Designing a minibinder for a DUF1801 domain-containing protein

The target is a DUF1801 domain-containing protein from an unclassified Virgibacillus.

Target sequence: MYGQKTQETDNSVIEFIENGESIERREEAYMLIDVFSEVTGYDPKMWRTGIIGFGKYNYYFPSGHEGEAPLVGFSPRKAKIGLYIEVEDIQCGELLKQLGPYTVGKYCMYINKVEDIHLDTLKAVVKRSVANLQEKHPHGD

Starting binder sequence: RSLRTDLEIYARATLAFLRRVARGGGRSGSDRRVGRFILREMAAFLRRYDPSDPFIRFIAELIEEALESERADEFTRYFQLILAALLERLRRQ

The two are predicted to dock like this:
Amino acid sequence: MYGQKTQETDNSVIEFIENGESIERREEAYMLIDVFSEVTGYDPKMWRTGIIGFGKYNYYFPSGHEGEAPLVGFSPRKAKIGLYIEVEDIQCGELLKQLGPYTVGKYCMYINKVEDIHLDTLKAVVKRSVANLQEKHPHGD
Amino acid sequence: RSLRTDLEIYARATLAFLRRVARGGGRSGSDRRVGRFILREMAAFLRRYDPSDPFIRFIAELIEEALESERADEFTRYFQLILAALLERLRRQ
């Protein structure tokens, strides 16, 4: 899950993307913005953790403090792309088999390139994840 | 942040959209989602500059026309006009 310093900001997403090193990585960021915005209905926002996030929900640390996190997000890093998608409790094993190559990190999934994955499968996984998070963390509750 | 730096950033973002369209992604409404986000971000950056500057007003008008476009080809043409205007201003910097 996300760390204590996860916060939505007003920093420019476009500036962040365009300060990236490669044309390919920049284009991949726009492809992921298209996918995540379509599924969530939110515009991207920069988070303090360097994540481009879509939507927001509140959660509680074991200590009782509240945190906030994006419903879904990505981080277009130099070597790999982090995909911040909550997949616990959504029974998406068959979908994930169809996604394409990825590895699992402590806080996210990693992919090497967007062209290596099936975007329609990604949309399906994200759709299930967001629906589950919104059920578990209802607005105003 | 200087005007030149902002112009470079948004020229690259505008070109990125046009490259998506050129690869066959711009025929439907789905590509306009990313384009509309870029335009809204560009409109936000323009608010840092003098609204009476003819260049600032011209870009703002193109953004408004693009956001009102009903067709994908019209939307794309406004991006081409915006890119041309940004590059012309950069050439004079």

All structures and effects on binding are computed estimates, and none has been tested experimentally.

1. Following R23K/R33F, the target is predicted to be bound far worse than by the starting design. Binder R23, in helix 1, loses its salt bridge to target E27. In helix 2, R33 pairs with target D34 and lies against S37 and E38, whereas F33 meets target Y84 and E86 in a different pose. Losing both charge pairs may unseat the binder from this acidic surface.

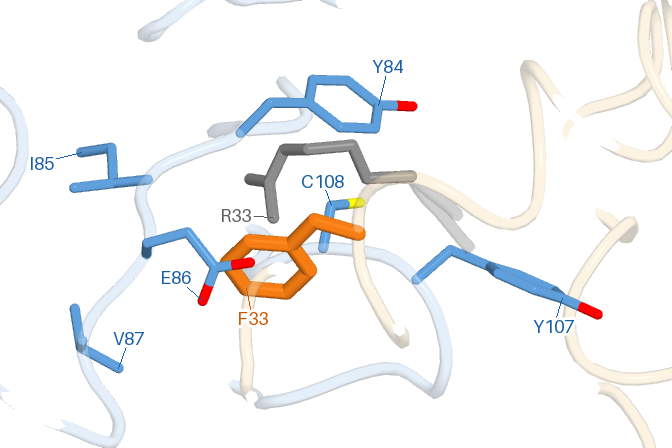
R33F near target Y84, E86 and Y107, with the old binder laid onto the new pose (old side chain gray, new orange, target residues blue). These views use one predicted model apiece and draw its polar contacts as dashes; only those that persist from model to model count as bonds in the text.

2. The R1M/E70R variant seems to have about the same predicted affinity as the starting design. Both positions lie in binder loops. M1 still rests on target E15 but lacks the arginine's salt bridge, which appears dispensable. Position 70 makes no lasting contact either way. Neither replacement is kept.

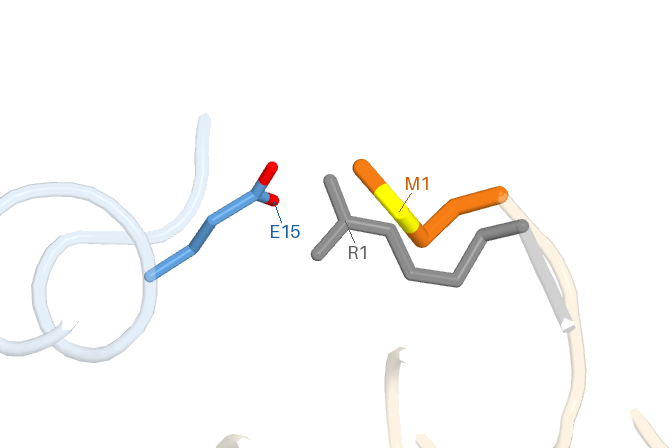
R1M beside target E15.

3. With I9H/A16G, modeled binding comes out about equal to that of the starting design, which is retained. In helix 1, H9 keeps the isoleucine's contacts with target E15 and E18 but trades I14 for a hydrogen bond to N19. G16 loses the alanine's contact with target Y30, and binder R20 loses its salt bridge to target D34. The new hydrogen bond may offset these losses.

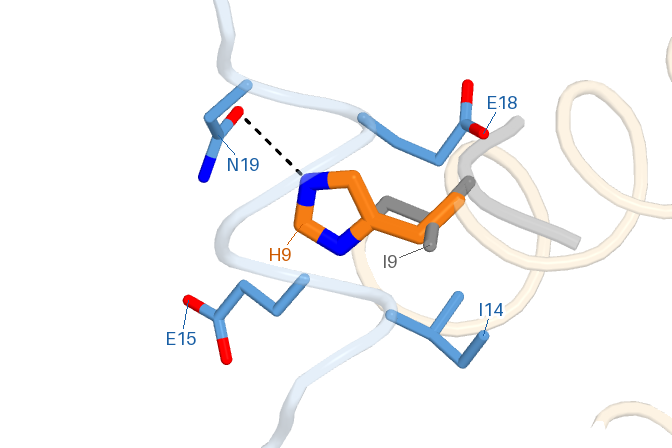
I9H among target I14, E15, E18 and N19.

4. The computed verdict on R12K/R33F is greatly reduced binding. The original arginines, in helices 1 and 2, form salt bridges with target E18 and D34 respectively. The variant finds no reliable pose, so its contacts cannot be read. R33F is shared with variant 1 and is the natural suspect, though neither variant isolates it.

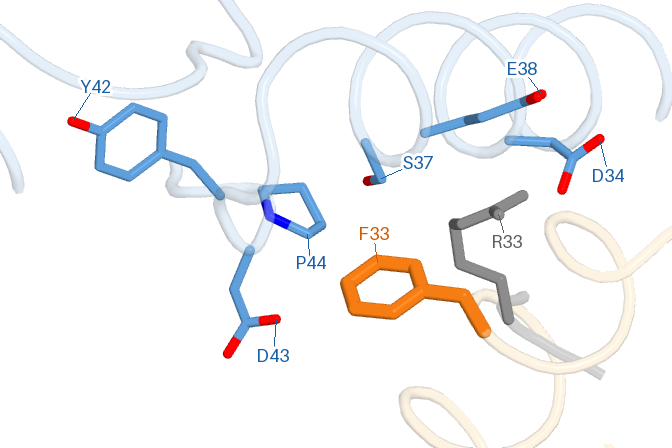
R33F with target D34, S37, E38 and nearby residues.

5. The prediction is that R40Q/E41K greatly weakens binding. In helix 2, R40 pairs with target D43, while E41 hydrogen-bonds to target S12 and touches I14. No dependable pose emerges afterward. Glutamine cannot form a salt bridge and the charged lysine side chain cannot accept a hydrogen bond, so either replacement could be responsible.

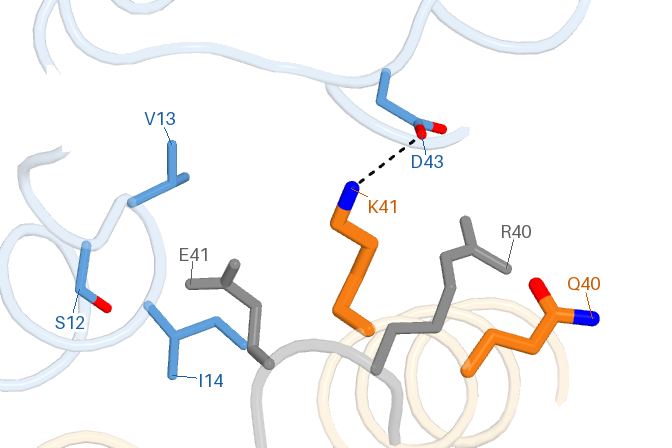
R40Q/E41K with target S12, V13, I14 and D43.

6. Given S30E/E41L, the variant is expected to fall far short of the starting design. Again its placement is uncertain. Binder S30, in helix 2, only grazes target D34, and a glutamate there could be repelled. L41 has no polar group to offer target S12. Together with variant 5, this suggests that position 41 needs a hydrogen-bond acceptor.

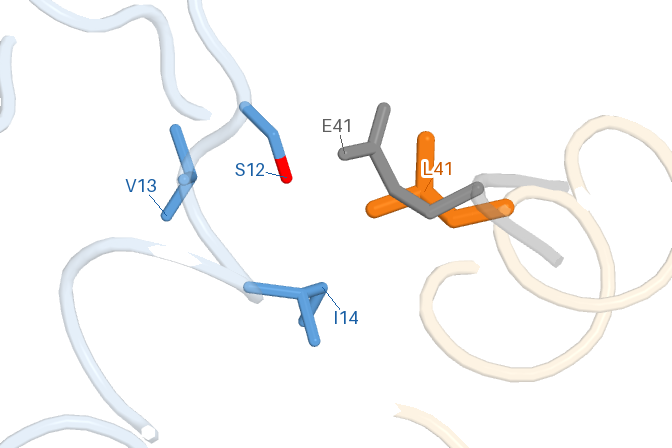
E41L near target S12, V13 and I14, with the variant laid onto the earlier pose.

7. Following F45V/L81E, predicted binding is far worse than for the starting design. Neither position, in helices 2 and 4 respectively, holds a target contact before or after. Elsewhere, binder Y10 gains a hydrogen bond to target S12, but I9, R12 and A16 lose their packing against target I14, E18 and Y30. A smaller side chain and a new charge may disturb the binder's own fold.

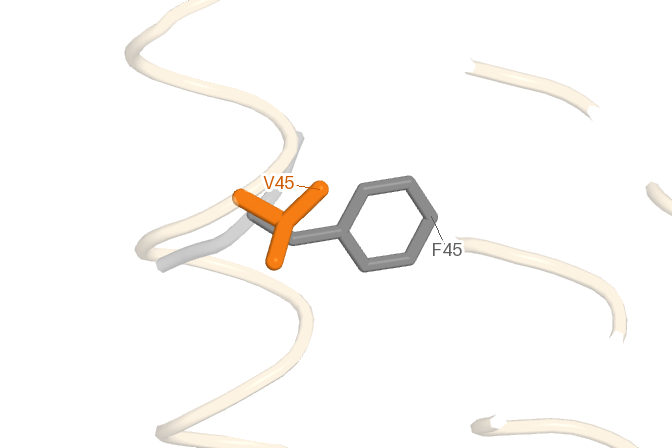
F45V, with no target residue close enough to draw.

8. The modeled affinity of the R12K/R33Y variant is far lower than that of the starting design. The binder's salt bridges to target E18 and D34 disappear, and the pose changes. K12 has no stable partner, while Y33 lies against target Y57, Y84, I85 and E86 and hydrogen-bonds to the backbone of P70, L71 and Y84. As in variant 1, an aromatic residue at binder position 33 may encourage a different, poorer docking.

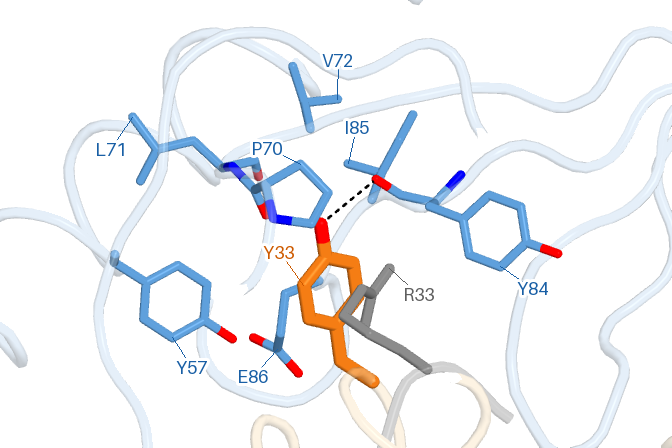
R33Y near target Y57, P70, L71 and Y84, with the old binder laid onto the new pose.

9. With Y10I/R19G, computed binding comes out level with that of the starting design, and neither replacement is kept. In helix 1, I10 loses the tyrosine's contact with target I14, and G19 gives up a glancing approach to target I23 and E27. Binder R12 also loses its salt bridge to target E18. In possible compensation, binder E41 gains hydrogen bonds to the backbone of target V13 and I14, and binder F45 meets target S12.

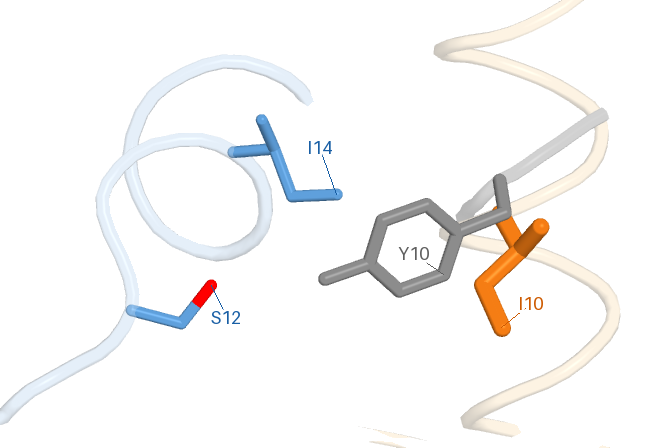
Y10I beside target S12 and I14.

10. The predicted verdict on L15E/D31L is improved binding, and this variant becomes the best design so far. Binder position 15, in helix 1, stays free of lasting target contacts. In helix 2, D31 has none either, and L31 just brushes target D34, so removing a negative charge near that aspartate may help. Binder R20 and S30 gain packing against target Y30 and E38. Against that, binder I9 and R12 lose packing against target I14 and E18, binder R23 loses its salt bridge, and binder D6 nears the like-charged target E15. Neither replacement can be credited alone.

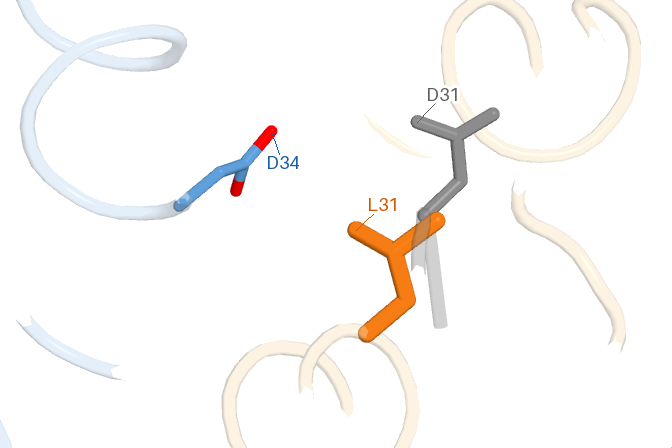
D31L beside target D34.

11. The expectation is that I9K/R20Y greatly weakens binding relative to variant 10. In helix 1, K9 keeps a contact with target E15 but exchanges E18 for a hydrogen bond to N19. R20 lies against target Y30 and pairs with D34, whereas Y20 touches target M31 instead. Binder S30 gains a hydrogen bond to target D34, and binder E41 loses packing against target S12. The rigid ring may fit poorly, though K9 could share the blame.

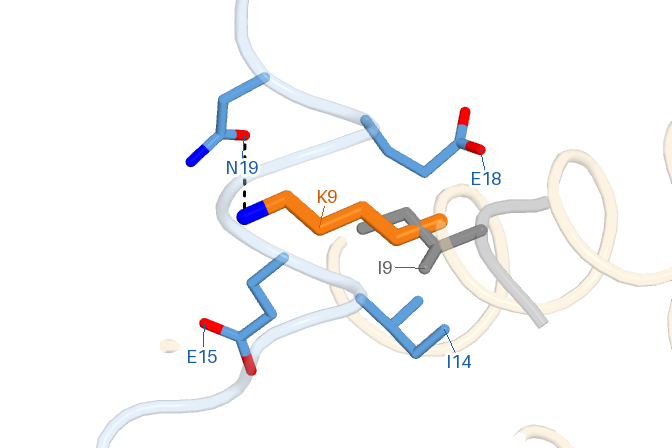
I9K among target I14, E15, E18 and N19.

12. Given R12M/F45W, the variant is expected to fall far short of the best design so far. M12 touches target E18 but cannot reproduce the arginine's salt bridge. F45 skims target E15, while W45 has no stable contact. Binder R23 regains its pairing with target E27, but binder E41 again loses packing against target S12. The bridge to E18 is lost without evident cost in variant 9, so the bulky tryptophan, one turn from E41, may contribute.

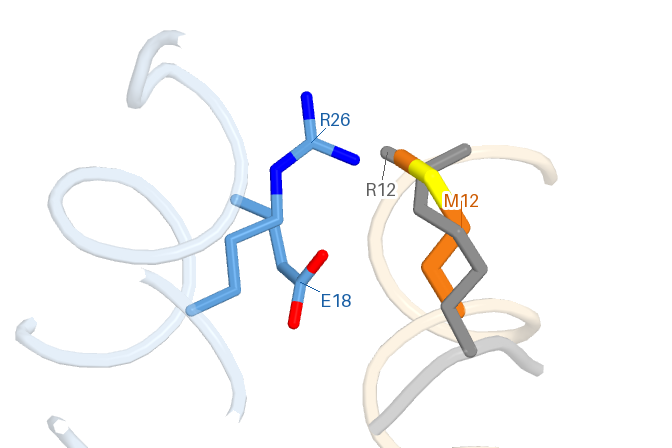
R12M beside target E18 and R26.

13. Following R12Y/A13T, the target is predicted to be bound worse than by the best design so far. In helix 1, Y12 trades the salt bridge to target E18 for packing against E18 and R26 and a hydrogen bond to E27. T13 keeps the alanine's contact with target I14 and adds a hydrogen bond to Y30. However, binder I9 and A16 lose their packing against target E15 and Y30, suggesting that the larger side chains displace their neighbors.

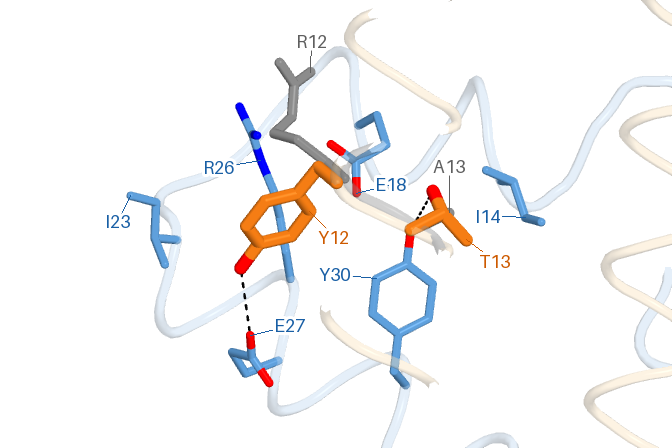
R12Y/A13T with target I14, E18, R26, E27 and Y30.

14. The F17W/F58R variant's predicted affinity is higher than that of variant 10, so both replacements are carried forward into a new best design so far. Neither position, in helices 1 and 3 respectively, has a lasting target contact before or after. The contacts do not explain the gain, although an effect on the binder's fold is possible.

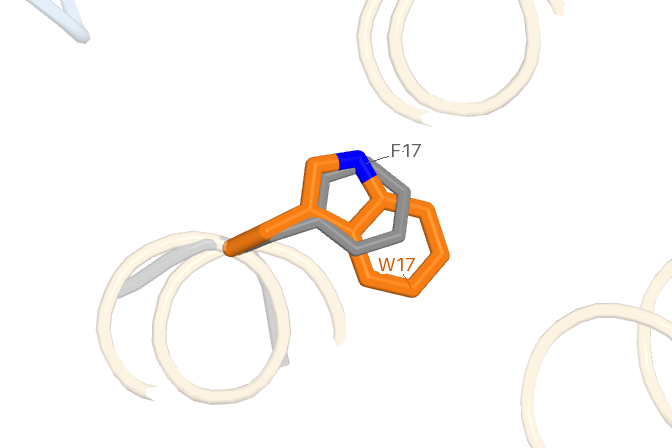
F17W, with no target residue close enough to draw.

15. With Y10F/S30G, modeled binding comes out far weaker than for variant 14. F10 still touches target I14 but lacks the hydroxyl that bonds to S12. G30 loses the serine's contact with target E38 and only grazes D34. Binder I9 and F45 gain contacts with target I14 and S12, without rescuing the variant. Since variant 9 tolerates losing the tyrosine, albeit in an earlier design, glycine loosening helix 2 is a plausible contributor.

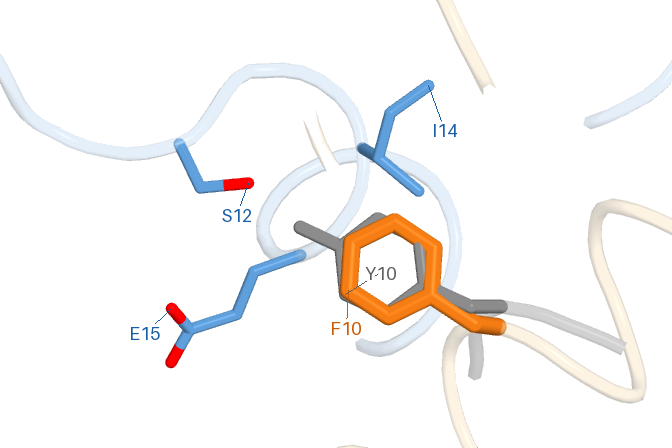
Y10F near target S12, I14 and E15.

16. The computed verdict on R19H/R20M is essentially unchanged binding, so variant 14 stands. In helix 1, H19 turns a salt bridge with target E27 into a hydrogen bond. M20 gives up target D34 but lies against E27, Y30 and M31. The pose shifts, bringing binder R12 and A13 against target E18 and giving binder R33 a backbone hydrogen bond with target D34. Binder Y10 and S30 lose their links to target S12 and E38, so those links appear replaceable. Flexible methionine may fit here more easily than tyrosine.

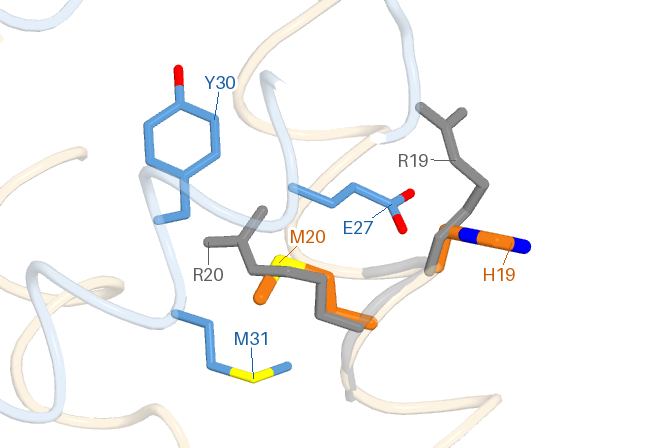
R19H/R20M with target E27, Y30 and M31, the old binder laid onto the new pose.

17. The prediction is that R32L/F37V weakens binding relative to the best design so far. Both positions lie in helix 2, where residue 32 has no lasting target contact either way. F37 spans target V13, I14, D43 and P44, but V37 reaches only P44. Binder I38 picks up target I14, and binder D6 moves away from target E15, yet the smaller valine probably leaves this largely hydrophobic patch underfilled.

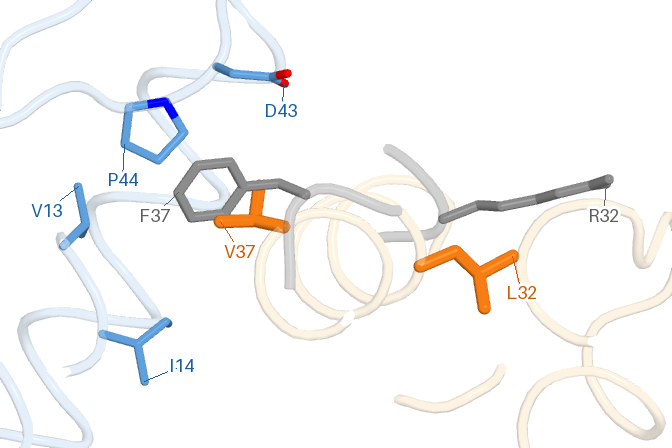
R32L/F37V with target V13, I14, D43 and P44.

The best design overall is variant 14, which carries L15E/F17W/D31L/F58R. It is predicted to bind far better than the starting design, with a confidently modeled interface.

Final binder sequence: RSLRTDLEIYARATEAWLRRVARGGGRSGSLRRVGRFILREMAAFLRRYDPSDPFIRRIAELIEEALESERADEFTRYFQLILAALLERLRRQ

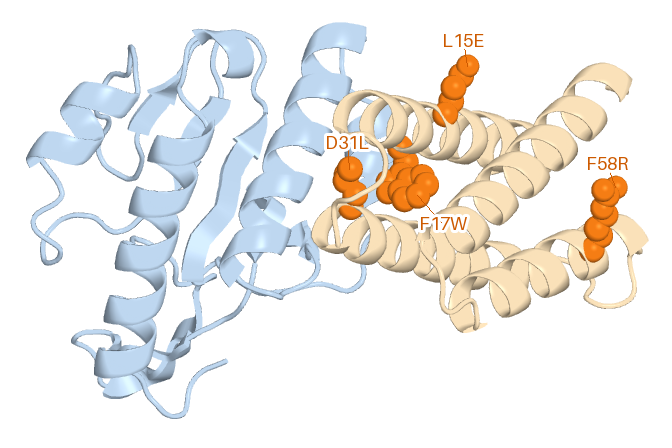
The final complex, with the target pale blue, the binder pale orange and side chains that differ from the start as orange spheres.

The predictions favor a binder whose first two helices cover the target's hydrophobic residues and meet the surrounding acids with positive charge. Because the replacements come in pairs, preferences at single positions remain inferences. In helix 2, they point to a large hydrophobic side chain at 37, against target V13, I14 and P44, and a hydrogen-bond acceptor at 41, for target S12 and the neighboring backbone. In helix 1, binder I9, Y10 and A16 supply packing, though each can be changed in some combinations. Binder arginines 1 and 48 pair with target E15, while 12, 19, 20 and 40 pair with target E18, E27, D34 and D43 respectively. Several of these salt bridges can be spared, but every variant that replaces R12 or R40 fares worse.

The predictions disfavor variants with an aromatic residue at binder position 20 or 33, lysine or leucine at 41, valine at 37, glutamate or glycine at 30, or valine or tryptophan at 45. They favor keeping the main contact residues and combining them with L15E/D31L and F17W/F58R, which lie at the edge of the interface or outside it.